Designing a helical minibinder for ribosomal protein uL24

The target is uL24, a protein of the large subunit of the bacterial ribosome. The site considered here takes in its N-terminal loop, a stretch of beta strands and a short helical segment.

Target sequence: MYKIRLKKGDLVQVLSGKYKGKQGRVLATHAVENKVTVEGVNIVKKHQKPNKAHPQGGIVELTKPVPVSKVAIVDPSTKKPTRIGYALNKDGSKTRVYKSSGKEVKQEAPAKQTEAKQKETKVL

Starting binder, 64 residues with two helices: SEEFVDEIGAALRAFVEDFTDFLMDLVKKSGVGSEKYQREILELYNYLMDEIDRLHDRMMALVQ

Modelled complex:
Amino acid sequence: MYKIRLKKGDLVQVLSGKYKGKQGRVLATHAVENKVTVEGVNIVKKHQKPNKAHPQGGIVELTKPVPVSKVAIVDPSTKKPTRIGYALNKDGSKTRVYKSSGKEVKQEAPAKQTEAKQKETKVL
Amino acid sequence: SEEFVDEIGAALRAFVEDFTDFLMDLVKKSGVGSEKYQREILELYNYLMDEIDRLHDRMMALVQ
């Protein structure tokens, strides 16, 4: 198992390869493979054989994980890729910081929006 | 190969994680003036990880 410093929701930039320079958010981390899935990065095309959902088949696009070594977190204050460092919180825990600025890496909570539930309660 | 370089980088980072976690536990259990030493251990962690990142980048450039 690898320990991955990137987390879901981190904004990253691809450092090499076909997608060099592209930015996207981390969709998932893969600790067994030491890879991450990045939005809009490492899209491959696959011939889908005909099935119930796609009777004619065709070419579909799949997002594949990329090695963590090929991406770097983007510091929003500098807008440049940087490395992750750690700082000690006052309660004794450590937090991720951007090495370029020293600012805390804020992980966006993956909280789902629940705005639609108000509409459903009126029906019942 | 790129996969071999990634495996070396991951092993080095895992060692630094385990070693600094061990040191941090020792300092916290001692209880004496530990905040300064905790900060120093975290600075060591950041330094070692930065050096590993640089080495990783150099090795990756050589295999490309």

Nothing here is measured: every structure and every effect on binding is a prediction. Each mutant is built from the running best and compared with it. That role first falls to the starting binder, which cannot be placed on the target with confidence.

One would expect the E17Y/L42T/M49F mutant to bind more weakly than the running best. It trades an acid on the first helix for an aromatic ring, while the second helix gets a small polar threonine and a phenylalanine. Neither design has a reliable pose, so contacts cannot explain the drop. The starting binder stays.

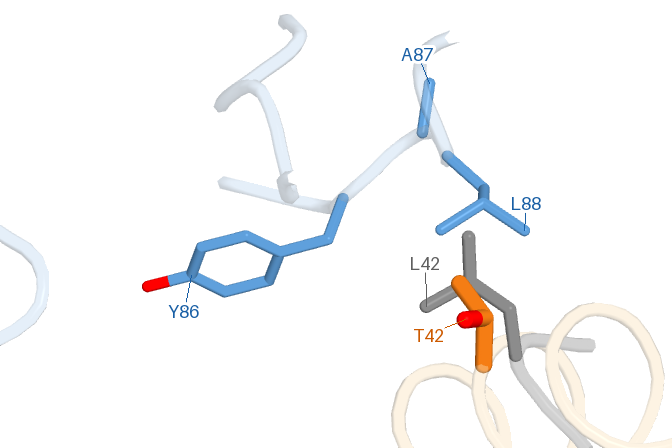
L42T near target Tyr86, Ala87 and Leu88, with the old side chain in gray, the new one in orange and target residues in blue. Only one of the repeated predictions is pictured each time, with dashes for its possible hydrogen bonds; the text counts only contacts that most of the models share.

With A10S/D50S/D57N, predicted affinity falls. The binder gains a hydroxyl on its first helix and loses negative charge from its second. The lost charge may matter against a target rich in lysine, but there is no dependable complex in which to check that idea, and the substitutions are dropped.

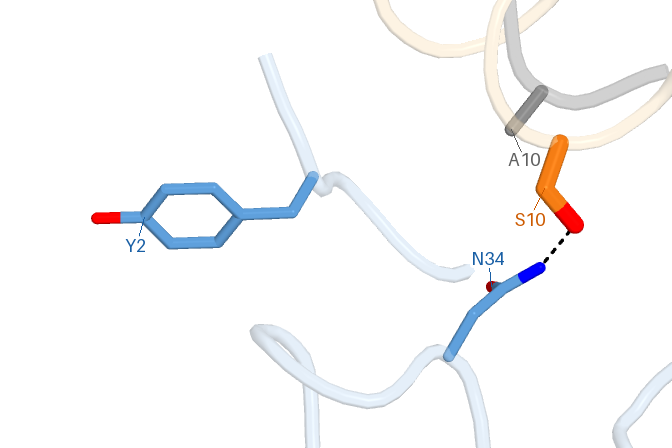
A10S beside target Tyr2 and Asn34.

The L42W/Y45F/N46S mutant looks, by prediction, like a worse binder than the running best. Along the second helix, it enlarges a leucine to tryptophan, removes a tyrosine's hydroxyl and shortens an asparagine to serine. Its placement remains uncertain, as does the cause of the decline, and it is set aside.

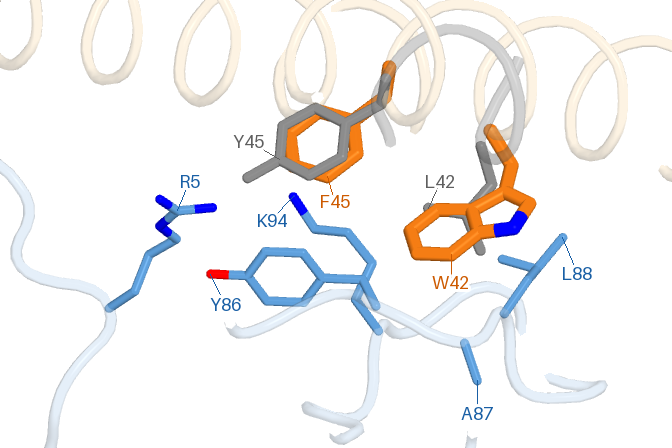
L42W and Y45F with target Arg5, Tyr86, Leu88 and Lys94.

D25P/Q38L/E40R leaves the computed stability of the complex about unchanged. Proline tends to disrupt a helix, and arginine reverses the charge at binder position 40, but with no clear pose before or after, there may be little interface to spoil. The starting binder remains the running best.

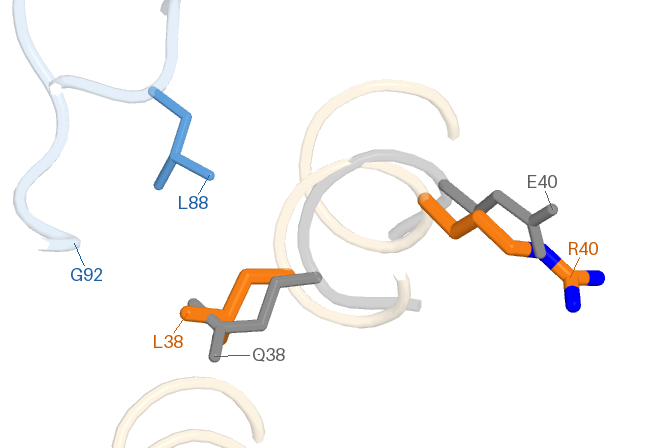
Q38L and E40R with target Leu88 and Gly92.

For E17D/N46Q, the predicted consequence is a loss of binding. Both substitutions keep their chemistry and alter their reach, shortening an acid on the first helix and lengthening an amide on the second. No trustworthy pose emerges to explain the result, and neither is kept.

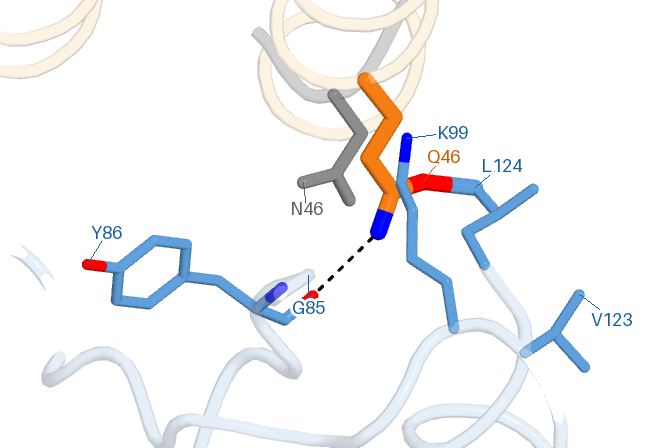
N46Q with target Gly85, Tyr86 and Lys99.

One would expect A14T/L42I/Y45E/M49E to bind far more tightly than the running best. The binder now settles into a well-defined pose. On its first helix, Thr14 rests against target Tyr2 and Lys3 and hydrogen-bonds to the Lys3 backbone. On its second, Ile42 nestles against target Tyr86, Ala87 and Lys94. Binder Glu45 also touches Tyr86 and forms a salt bridge with Lys94, while binder Glu49 pairs with target Arg5.

Acids plausibly suit this basic surface better than the tyrosine and methionine they replace, although no single substitution can take the credit. All four are carried forward.

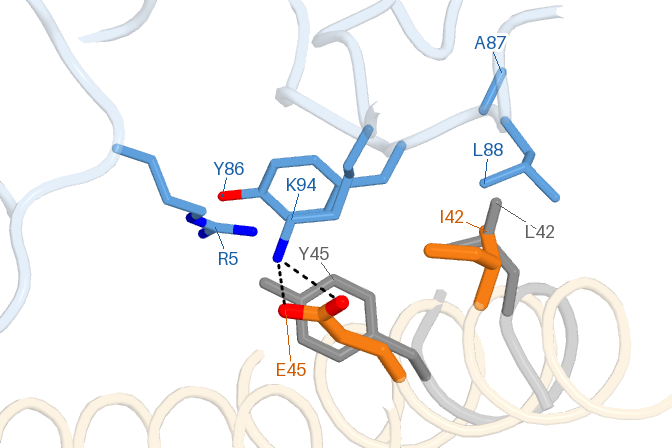
L42I and Y45E with target Arg5, Tyr86, Ala87 and Lys94.

With T20S/D57K, predicted affinity rises sharply. The local contacts do not explain why: binder position 20 has no lasting contact with the target in either form, and Lys57 puts a positive charge near target Arg83, which the old aspartate only grazed.

Elsewhere, however, the charges find new partners. Binder Glu49 switches from target Arg5 to Arg83, binder Glu45 picks up Arg5, and binder Glu17 pairs with target Lys94. The binder's Arg13 also stops crowding those arginines. This rearrangement may account for the gain, and the mutant becomes the running best.

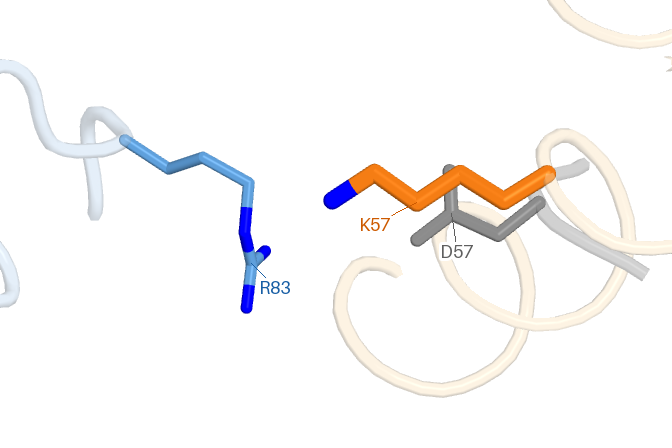
D57K beside target Arg83.

The D21E/E45D/N46W mutant looks like a better binder in the predictions. Binder Asn46 had hydrogen-bonded to the backbone of target Tyr86. Trp46 instead lays its broad ring against target Gly85, Val97 and Lys99, keeping a backbone hydrogen bond to Lys99. Binder Glu21 and Asp45 retain their salt bridges to target Lys3 and Arg5, respectively, but they and binder Glu17 give up pairing with target Lys94. The added packing may outweigh those losses, though tryptophan is not tested alone. All three substitutions join the running best.

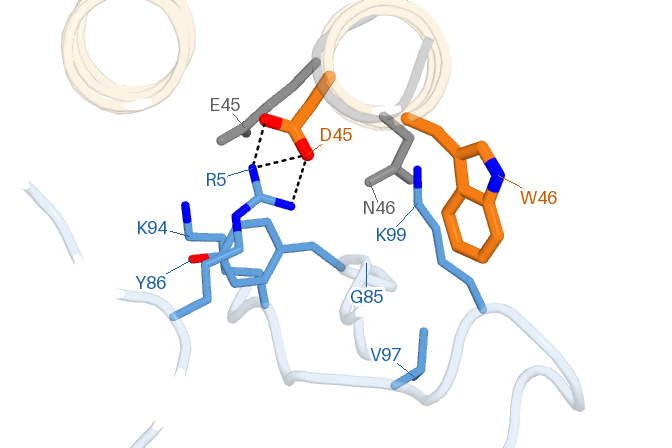
N46W and E45D with target Arg5, Gly85, Tyr86, Val97 and Lys99.

D18S/R39K/D50N/K57Q strongly destabilizes the modelled complex. Binder position 18 exchanges a salt bridge with target Lys3 for a hydrogen bond to the backbone of target Met1. Binder Asp50 had paired with target Arg83 and Lys99, whereas asparagine only hydrogen-bonds to Lys99. Position 39 still just brushes target Leu88, and binder Gln57 removes the positive charge near Arg83. Neutralizing the acids seems the likeliest cost, and the mutant is discarded.

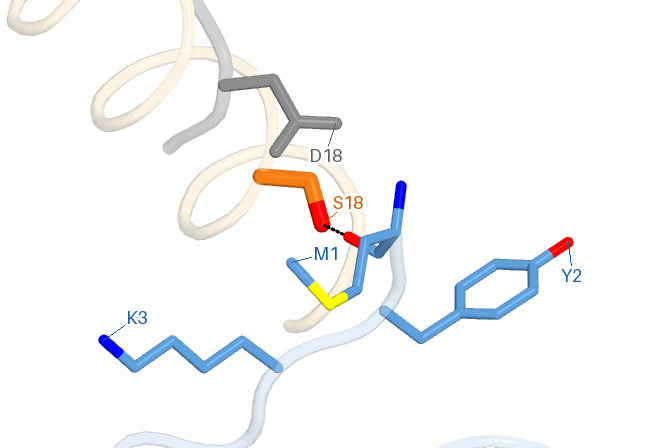
D18S with target Met1, Tyr2 and Lys3.

For A10Q/D53K, the predicted result is a large loss of binding, along with a different pose. Binder Ala10 had fitted against target Tyr2 and Asn34, while the longer glutamine meets target Leu15. Binder Asp53 had formed a salt bridge with target Arg83, while lysine finds no stable partner. Crowding, charge reversal or both could be responsible. The running best stands.

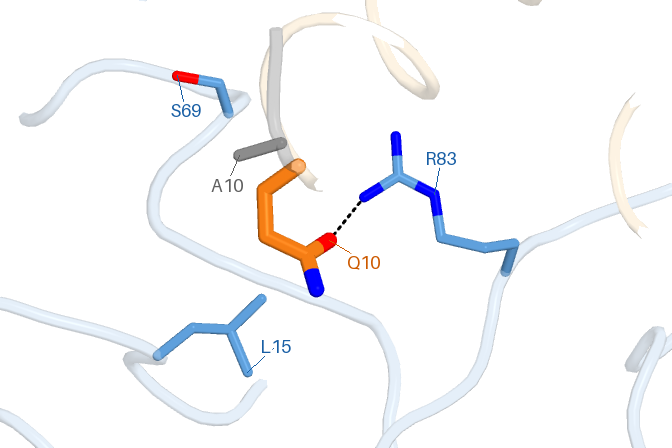
A10Q with target Leu15, Ser69 and Arg83, the old binder overlaid on the new pose.

One would expect D18E/I42P/W46H to bind far more weakly than the running best, and it no longer docks convincingly. Binder Ile42 had lain against target Tyr86 and Leu88, and proline there probably distorts the second helix. Histidine offers less packing surface than binder Trp46, and the acid facing target Lys3 grows longer. These effects cannot be separated, and nothing is kept.

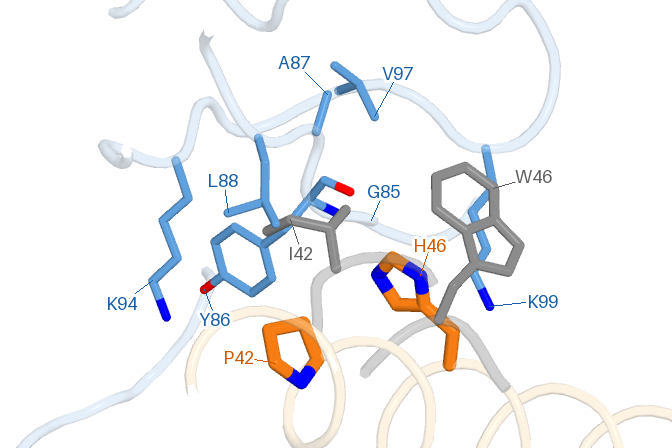
W46H and I42P with target Gly85, Tyr86, Leu88, Val97 and Lys99.

With Q38Y/W46N/E49D/D50S, computed affinity falls steeply. Returning binder position 46 to asparagine restores the hydrogen bond to the target's Tyr86 backbone but forfeits packing against its Gly85 and Val97. Binder Ser50 offers only a hydrogen bond to target Lys99 in place of salt bridges. Binder Tyr38 now leans on target Leu88, which binder Ile42 leaves, and binder Asp49 adds a pairing with target Arg5. Those gains apparently cannot cover the losses, so the running best is unchanged.

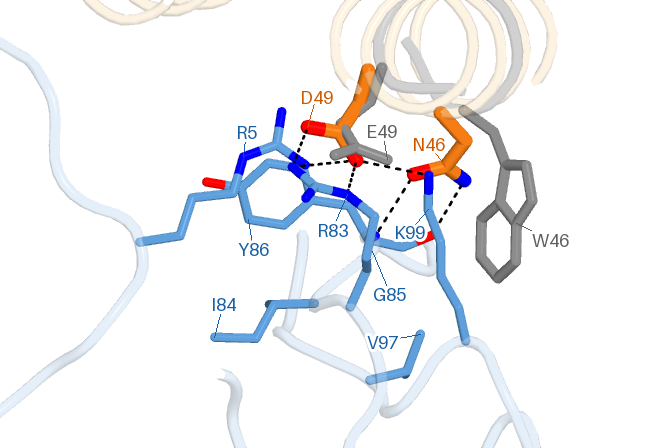
W46N and E49D with target Arg5, Arg83, Tyr86, Val97 and Lys99.

The T14F/E49M/D50E mutant looks like a much worse binder by prediction, with no reliable placement. Phenylalanine is bulky for the spot beside target Tyr2 and Lys3 and lacks threonine's hydroxyl. Methionine cannot reproduce binder Glu49's salt bridges with target Arg83 and Lys99, and the neighboring acid gets longer. Any of these could contribute, and none is carried forward.

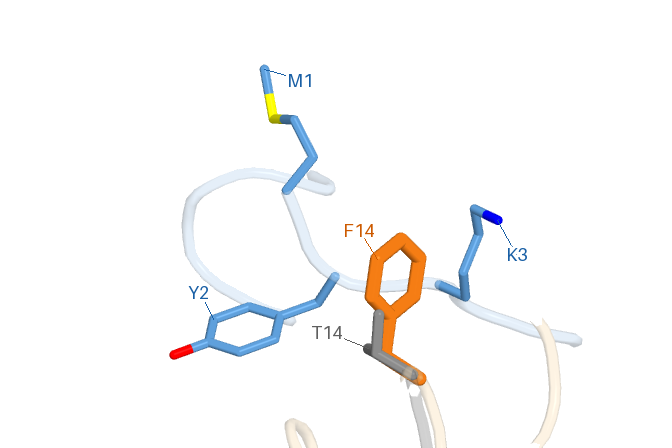
T14F with target Met1, Tyr2 and Lys3, the mutant overlaid on the earlier pose.

E21Y/Q38N/R39V/D53E greatly destabilizes the predicted complex, leaving the pose uncertain. Binder Gln38 and Arg39 had only skimmed the target, so suspicion falls more on removing the binder's Glu21, which paired with target Lys3, and lengthening its Asp53, which paired with target Arg83. The running best stays.

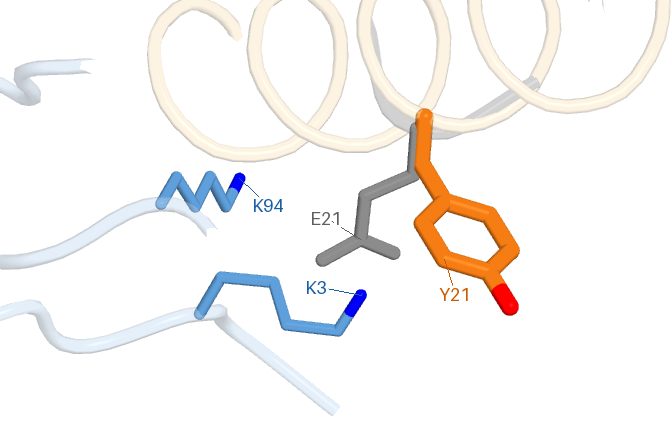
E21Y with target Lys3 and Lys94, the mutant overlaid on the earlier pose.

For D6N/E21H, the computed consequence is a large loss of binding, again without a convincing pose. Binder Asp6 had hydrogen-bonded to target Ser69, and histidine, usually neutral, is a poor stand-in for the acid facing target Lys3. This adds to the case for negative charge at binder position 21, although D6N may share the blame. Both are dropped.

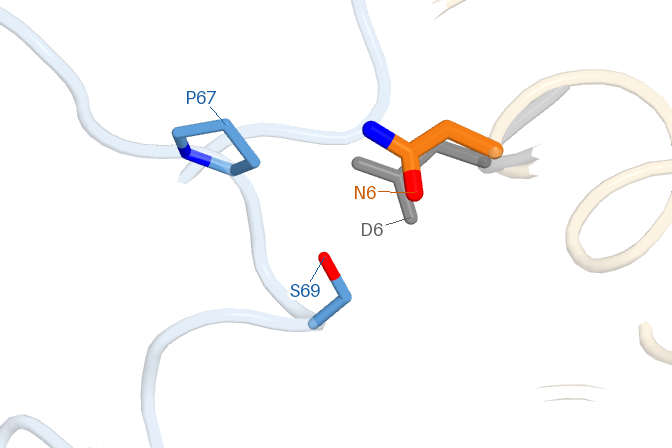
D6N with target Pro67 and Ser69, the mutant overlaid on the earlier pose.

One would expect E7S/E17L/K28M/K57I to bind much more weakly than the running best. Four charged side chains become neutral, and the binder cannot be placed reliably. Its Glu17 had engaged target Lys3, Arg5 and Tyr86, and its Lys28 had hydrogen-bonded to the backbone of target Gly92. Its Glu7 only grazed target Tyr2, while its Lys57 sat near target Arg83. Which change matters most is unclear, and none is kept.

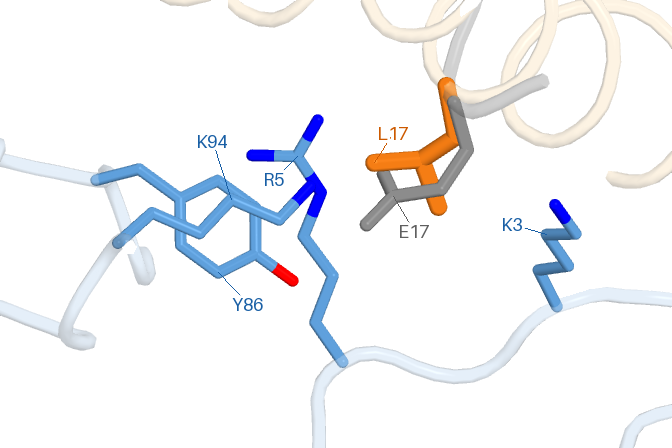
E17L with target Lys3, Arg5, Tyr86 and Lys94.

With A11K/E17W/E21D/D53E, predicted affinity drops sharply. Binder Trp17 lies against target Lys3 and Arg5 without glutamate's polar bonds, and binder Thr14 loses its packing against Lys3. Binder Asp21 pairs with target Lys94 as well as Lys3, while position 11 stays peripheral. Binder Glu53 still touches target Arg83 but loses the salt bridge, suggesting that an acid's length matters there. The running best holds.

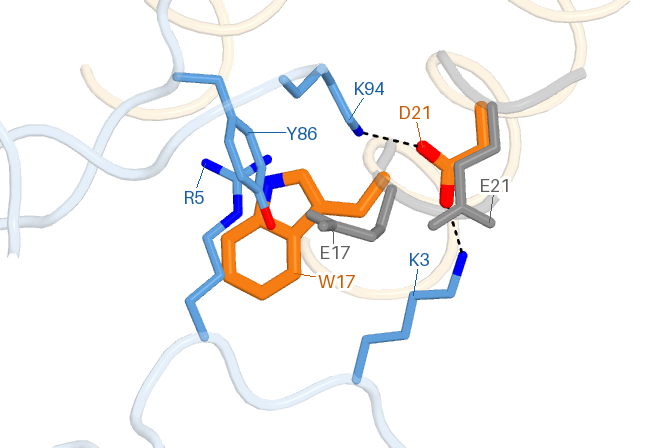
E17W and E21D with target Lys3, Arg5, Tyr86 and Lys94.

The A10W/I42W/D45W/H56S mutant looks like a far worse binder in the predictions and has no settled pose. Tryptophans replace smaller binder residues that already fitted against target Tyr2, Asn34, Tyr86 and Leu88, so overcrowding is a reasonable guess. The acid facing target Arg5 also disappears, whereas binder His56 had hardly reached target Ser69. The mutant is set aside.

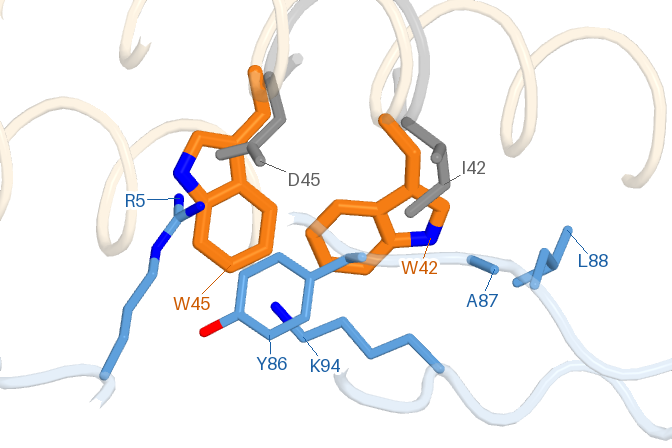
I42W and D45W with target Arg5, Tyr86 and Leu88, the mutant overlaid on the earlier pose.

A10G/E17V leaves the modelled complex about as stable as before. Binder Gly10 only brushes target Tyr2 and Asn34. Binder Val17 keeps contact with target Lys3 but gives up the salt bridge to Arg5 and the hydrogen bond to Tyr86. Perhaps in compensation, binder Glu21 pairs with target Lys94 and binder Glu49 rests against Arg5. Glu17 thus seems more replaceable than its contacts suggest, but the running best is retained.

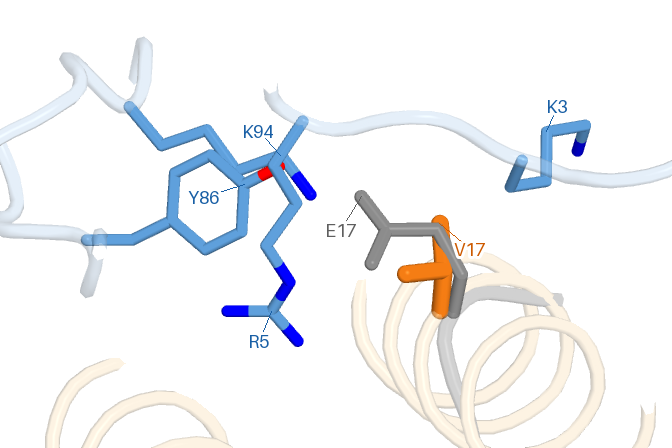
E17V with target Lys3, Arg5, Tyr86 and Lys94.

The best design overall is the one reached with D21E/E45D/N46W. Relative to the start it carries A14T/T20S/D21E/L42I/Y45D/N46W/M49E/D57K, and it is predicted to bind far better, with a confidently modelled interface.

Final sequence: SEEFVDEIGAALRTFVEDFSEFLMDLVKKSGVGSEKYQREIIELDWYLEDEIDRLHKRMMALVQ

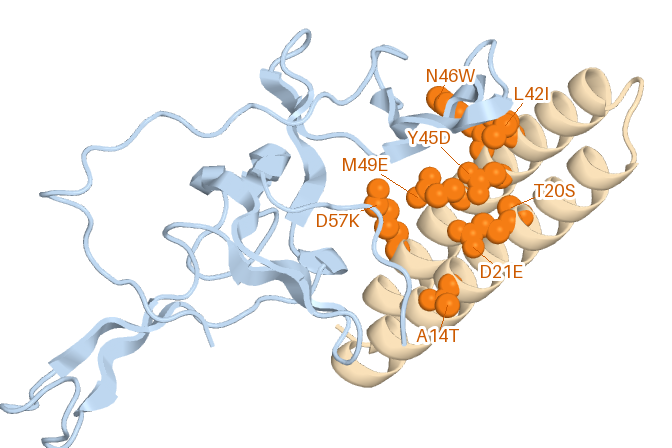
The whole final complex, with the target in pale blue, the binder in pale orange and side chains that differ from the start as orange spheres.

Against this target, the predictions favor acids spread along both helices to meet its lysines and arginines. On the first helix, binder Asp18 and Glu21 pair with target Lys3, binder Glu2 pairs with target Lys70, and binder Asp6 hydrogen-bonds to target Ser69. On the second, binder Asp45 meets target Arg5, binder Glu49 and Asp50 share target Arg83 and Lys99, and binder Asp53 reaches Arg83, where the shorter acid appears preferable.

Among those charges, the favored binder has packing residues of well-matched size: something small at position 10, threonine at 14 against the target's N-terminal loop, isoleucine at 42 against target Tyr86 and Leu88, and tryptophan at 46 over target Gly85, Val97 and Lys99. Position 17 can take valine as well as glutamate, at least alongside glycine at 10.

The predictions argue against removing the binder's acids at 18, 21, 49, 50 and 53, adding bulk at 10, 14, 42 or 45, shrinking Trp46, or putting proline in the second helix's binding face. Because every mutant combines substitutions, each of these preferences remains an inference.